Side-chain swaps in a minibinder against a MazG domain

The target was the putative catalytic core domain-containing protein of the NTP pyrophosphohydrolase MazG, from Pseudomonadota.

Target sequence: MQILKDLPPGTIWPHLLEAIEVNVLSDLRSYAQSKQNDVERGADTPDLAALLVDKYCEGLAVALRIAGIDSSVRQEGDRLCRVIDAKFDEHRQARWAARPCSLNY

Starting binder sequence: SSSSAVSAESRRVKELIRAVTRLLEEFRRVVRSESDELAARVFRYFLRELQRFLDNNELSIEDLRLASRVLNRIAARIREMIRRRRR

Backbone model:
Amino acid sequence: MQILKDLPPGTIWPHLLEAIEVNVLSDLRSYAQSKQNDVERGADTPDLAALLVDKYCEGLAVALRIAGIDSSVRQEGDRLCRVIDAKFDEHRQARWAARPCSLNY
Amino acid sequence: SSSSAVSAESRRVKELIRAVTRLLEEFRRVVRSESDELAARVFRYFLRELQRFLDNNELSIEDLRLASRVLNRIAARIREMIRRRRR
Repeated sequence: MQILKDLPPGTIWPHLLEAIEVNVLSDLRSYAQSKQNDVERGADTPDLAALLVDKYCEGLAVALRIAGIDSSVRQEGDRLCRVIDAKFDEHRQARWAARPCSLNY
Repeated sequence: SSSSAVSAESRRVKELIRAVTRLLEEFRRVVRSESDELAARVFRYFLRELQRFLDNNELSIEDLRLASRVLNRIAARIREMIRRRRR
């Protein structure tokens, strides 16, 4: 159910929806940063961090759908997962490239 | 335009916000999962931002009536979620 989609012209509800989306996106971004920090501290793996961000994003997206709010939260979550993958994939590739070739295992 | 109708509806919306807030506290006590906690968090964001709008803006009677309808729908949804978790 999309509670607010077809509001009459001149209502404040598009502005309220935008404010709610900003809060949700900020929450998601803070969560993703926290998981990147956990990887850098050695507490989590990059794969686990990306998985946790994906599940957190899915939960937020479901909650917004229950409230009848369309949002870009799923798209942002996908982007953040790709950022995590790229950041730590580049890090792993750099470590691999620094190894002597005779130790390829 | 009726200032008395706007004032009455504004009070009704504020009462509904408080009622939904109490329902969210009740839901939190029965929540079993992270996804339920995230749902409650999104509803709290909604209530917070609506309260900010009420505090900082003069809303039309039509906006206030819409807010009442949305809050009643949210309340009904939370009551259903609580009922399902208690079974």

All structures and binding changes here were computational predictions, untested by measurement.

The first variant made three swaps in the binder's second helix: Y to F at position 45, R to S at position 48 and E to L at position 49. Predicted binding was greatly reduced, and no reliable complex emerged. Y45 had hydrogen-bonded to target D27, and R48 and E49 to target N23. Removing these polar groups together may have left that patch without suitable partners.

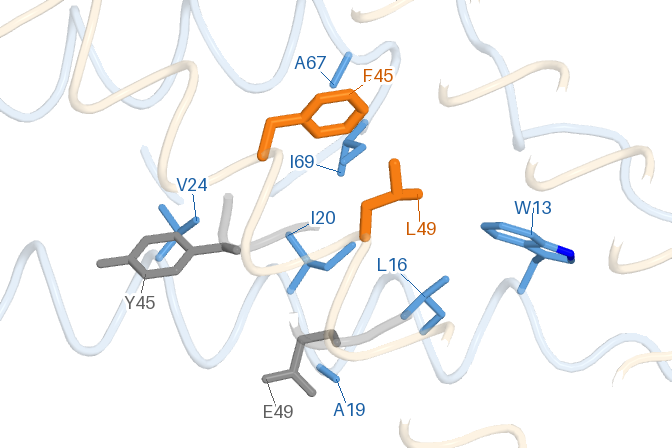
Y45F and E49L (old side chains gray, new orange) near target A19, I20 and V24 (blue), with the variant overlaid on the earlier pose. The close-ups each come from a single predicted structure, whose polar contacts are dashed; the text follows the consensus of the predictions, so the two can differ.

E to D at position 49, F to W at position 53 and R to M at position 73 were together predicted to weaken binding sharply. The placement of the binder became uncertain. Aspartate may have been too short to reach target N23, or tryptophan too bulky for the spot F53 occupied against target I12, H15 and L16. R73, in the third helix, had made no stable contact.

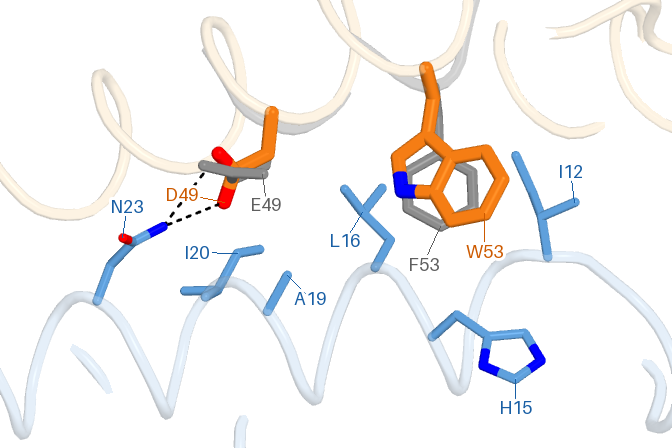
F53W and E49D with target I12, H15, L16 and N23.

A lone swap in the second helix, A to T at position 39, was predicted to strengthen binding. Alanine had only grazed target A63, and threonine grazed both A63 and I66. Elsewhere, binder D63 gained a hydrogen bond to target T11, R73 bonded to the backbone of target I3, and V70 met target L4, while some hydrophobic contacts disappeared. The benefit may have come from a small shift of the whole binder. This variant became the parent sequence.

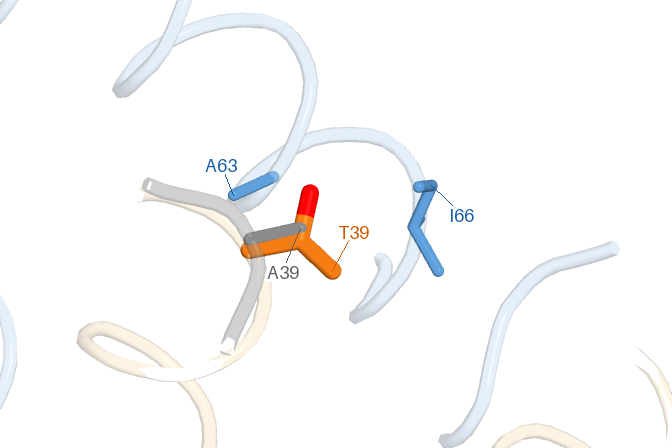
A39T beside target A63 and I66.

Predicted affinity fell with E to Q at position 49, R to N at position 73 and I to V at position 74. Q49 preserved the contacts with target A19, I20 and N23, although binder R48 lost its bond to N23. In the third helix, R73 had bonded to the backbone of target I3 and K5, and I74 had rested on I3. Their shorter replacements hardly reached I3, a plausible source of the loss.

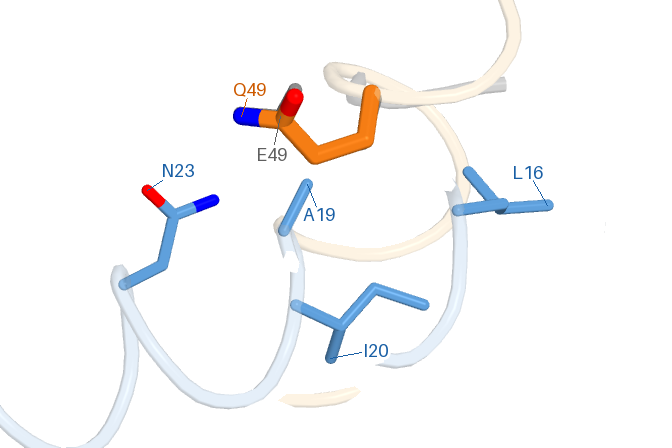
E49Q with target L16, A19, I20 and N23.

With R to Y at position 73 and I to F at position 74, predicted binding was essentially unchanged. Both positions let go of target I3. Y73 instead lay against target M1 and bonded to the backbone of I66, while F74 rested on target A67. The new contacts apparently made up for the old, and the parent sequence stayed.

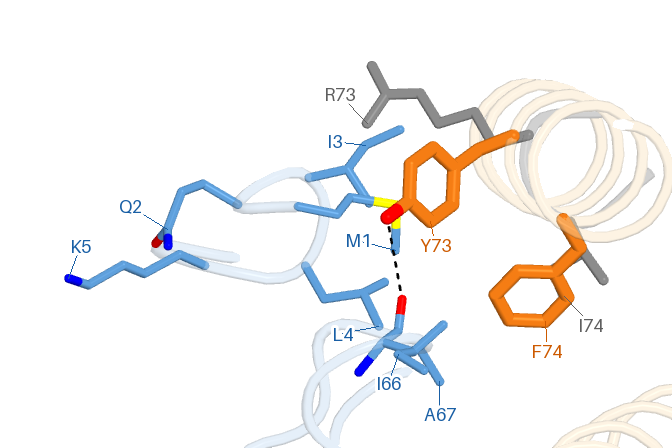
R73Y and I74F with target M1, I3, K5, I66 and A67.

A variant with V to I at position 42, Y to F at position 45 and F to L at position 53 was predicted to bind far worse. It gave no dependable pose. Along the second helix, V42 had met target A63, Y45 had met N23, V24 and D27, and F53 had met I12 and H15. Both variants with F45 had fared badly, casting suspicion on the missing hydroxyl, but that swap was never made alone.

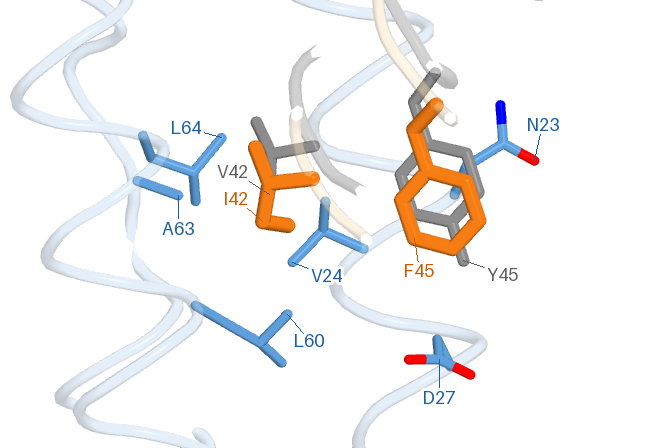
Y45F and V42I with target N23, V24, D27 and A63.

Combining E to L at position 49, V to Y at position 70 and R to E at position 77 reduced predicted binding. L49 still covered target A19 and I20 but could not hydrogen-bond to N23. Y70 added target I3 to its contacts with L4 and W13, and position 77 moved from target M1 to I66. Binder D63 and R73 also lost their bonds to target T11 and I3, so the extra packing may have been outweighed by lost polar contacts.

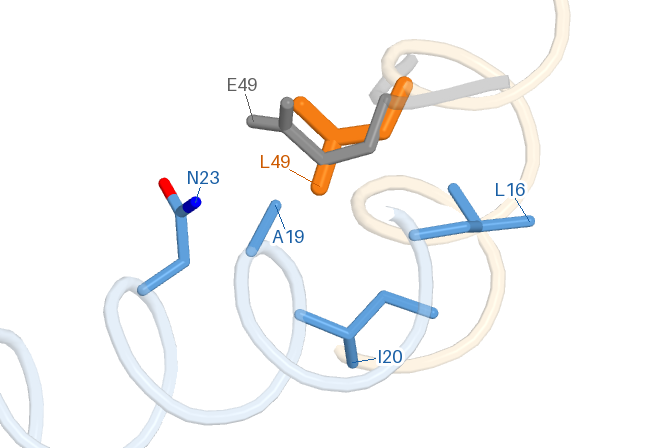
E49L with target A19, I20 and N23.

On its own, L to V at position 50 was predicted to weaken binding. Leucine had rested on target L16, and valine touched both L16 and W13. However, binder V70 lost target W13, R73 lost L7 and D63 lost T11. The shorter, branched side chain, also less suited to a helix, may have altered how the binder sat.

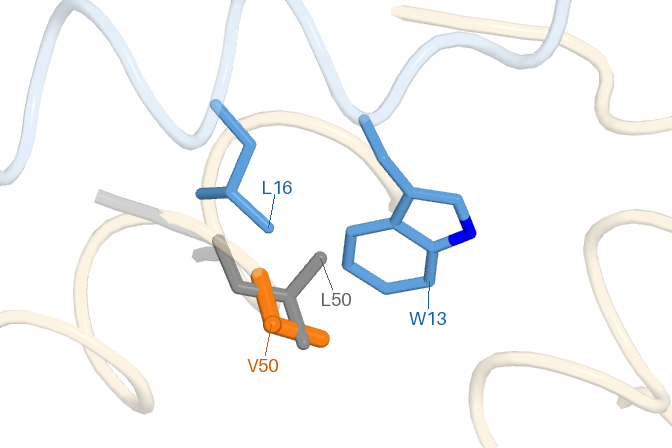
L50V beside target W13 and L16.

The swaps L to F at position 59 and L to A at position 66 raised predicted affinity substantially. F59, in the loop between the second and third helices, kept the contact with target I12. L66, in the third helix, had touched target L7, P8 and W13, whereas A66 touched only W13. Binder F43 regained target I66, and F53 regained L16. The ring may have covered I12 better, or alanine may have relieved crowding near W13, though the contacts did not settle this. Both swaps entered the parent sequence.

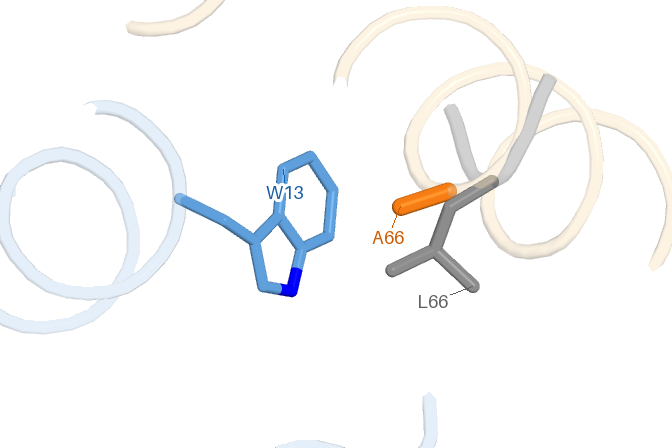
L66A beside target W13, with the old binder overlaid on the new pose.

F to I at position 43, A to R at position 66 and R to H at position 73 gave a variant predicted to bind worse. I43 lost the contact that phenylalanine had made with target I66. R66 still met target W13, and H73 kept the bond that R73 by then made to the I66 backbone. The missing ring at position 43, or renewed bulk at position 66, could have been responsible.

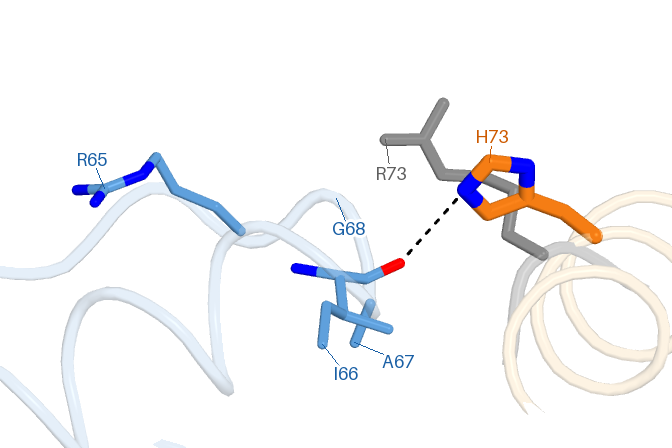
R73H with target R65, I66, A67 and G68.

Predicted affinity dropped steeply after L to K at position 50, R to H at position 52 and N to D at position 56. No trustworthy complex was obtained. In this late stretch of the second helix, L50 had covered target L16, R52 had brushed M1 and I3, and N56 had lain against K5 and paired its backbone with D6. A charge against hydrophobic L16 was a likely liability, as was an acid near D6.

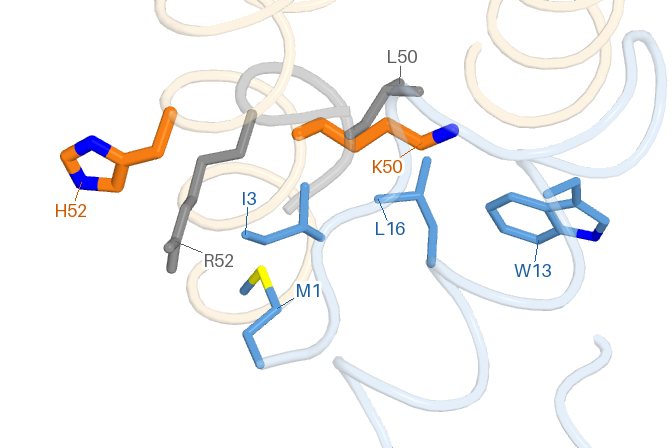
L50K and R52H with target M1, I3, W13 and L16.

The next variant carried A to E at position 19 and I to V at position 74, and its predicted binding was reduced. Position 19, in the first helix, made no lasting target contact in either form. V74 gained target I3, as did binder R77, while F43 lost target I66. These small exchanges did not clearly explain the decline.

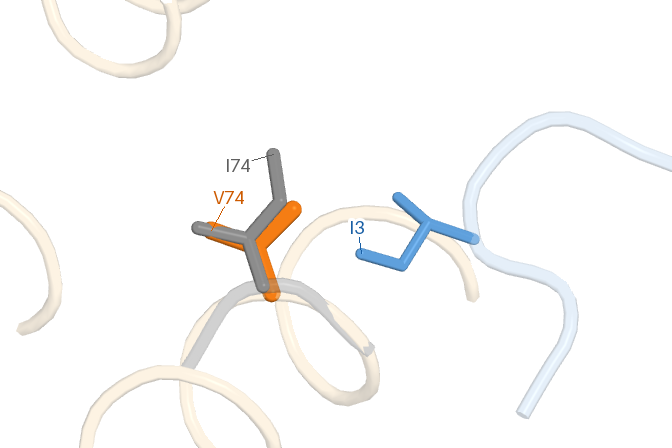
I74V beside target I3, with the old binder overlaid on the new pose.

Three swaps in the second helix, L to V at position 38, E to Q at position 49 and F to Y at position 53, improved predicted binding. V38 kept target Y56 and G59 and added L60. Y53 gave up target A19 but stayed on L4, L7, H15 and L16, and gained a hydrogen bond to H15. Binder T39 also bonded to the backbone of target G59. Q49 retained only target I20, and the bonds from positions 48 and 49 to target N23 and from Y45 to D27 disappeared, so these were evidently not essential here. A snugger fit at positions 38 and 53 may have compensated. All three swaps were carried into the parent sequence.

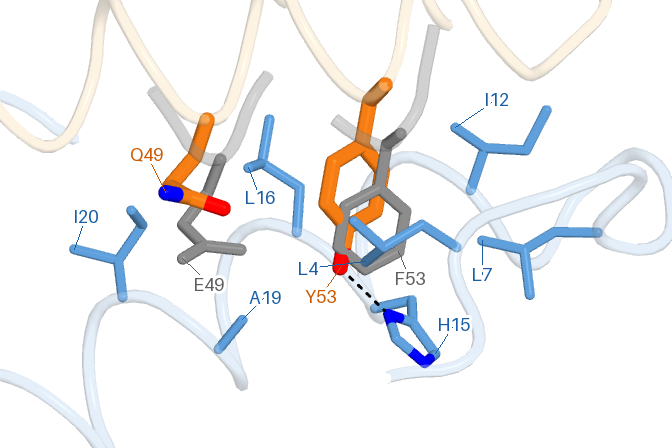
F53Y and E49Q with target L4, L7, H15, L16 and I20.

N to V at position 57 and R to S at position 73 left predicted affinity about level. The loop residue N57 had bonded to the backbone of target L4, D6 and L7, whereas valine simply leaned on L4 and I12. S73 gave up bonds to the backbone of target R65 and I66, and binder N56 lost target K5 and D6. So much change to so little effect suggested that these contacts were replaceable. The parent sequence was kept.

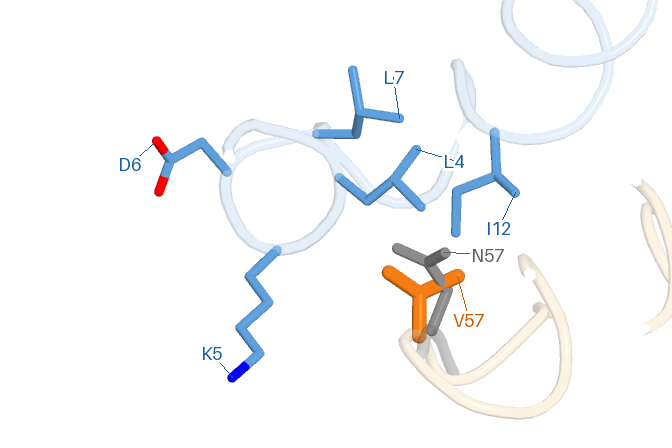
N57V with target L4, K5, D6, L7 and I12.

T to V at position 39 with R to Y at position 41 was predicted to weaken binding severely. The binder could not be placed with confidence. Valine lacked the hydroxyl that had let T39 bond to the backbone of target G59. Tyrosine could not reproduce the salt bridge from R41 to target D27, and its ring may have crowded target Y56, which R41 had hydrogen-bonded.

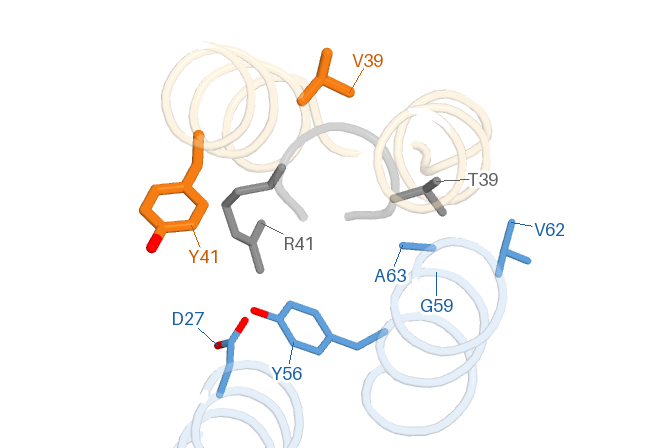
T39V and R41Y with target D27, Y56, G59 and A63, with the variant overlaid on the earlier pose.

For R to G at position 41, R to Q at position 73 and R to S at position 77, predicted binding held roughly steady. G41 lost target D27 and Y56, Q73 kept a bond to the I66 backbone, and S77 still touched I66. Removing R77 took a positive charge away from target R65, and binder V42 gained target L60, either of which may have offset the losses. The previous variant had therefore probably suffered from more than a missing salt bridge. The parent sequence remained.

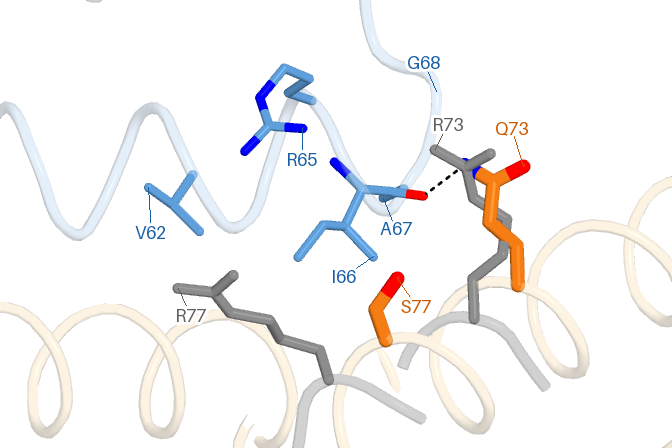
R73Q and R77S with target V62, R65 and I66.

The best design overall carried V38, T39, Q49, Y53, F59 and A66. It was predicted to bind far better than the starting binder, with a confidently modelled interface.

Final binder sequence: SSSSAVSAESRRVKELIRAVTRLLEEFRRVVRSESDEVTARVFRYFLRQLQRYLDNNEFSIEDLRAASRVLNRIAARIREMIRRRRR

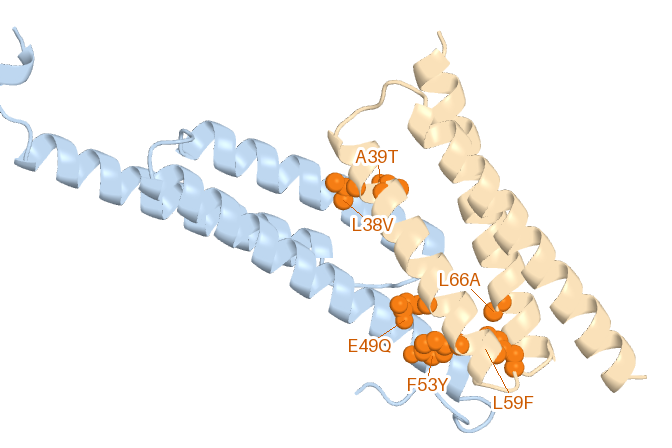
The whole final complex, with the target pale blue, the binder pale orange and side chains that differ from the start as orange spheres.

Against this target, the predictions favored a largely hydrophobic face on the binder's second helix: V38 and V42 against target L60 and A63, F43 on I66, Y45 on I20 and N23, F46 on W13 and I20, and L50 on L16. Threonine at position 39 and leucine at position 50 had the most direct support, each from a single swap. As parts of combinations, the predictions also favored tyrosine at position 53 beside target H15, phenylalanine at position 59 on I12, and a small residue at position 66 beside W13. The polar contacts of positions 41, 57 and 73 appeared negotiable.

The predictions disfavored valine at position 50. With less certainty, because other swaps came along, they argued against a charge there, removing the hydroxyl at position 39 or 45, and losing the ring at position 43. The same caution applied to tyrosine at position 41, leucine or aspartate at position 49, tryptophan or leucine at position 53, and valine at position 74.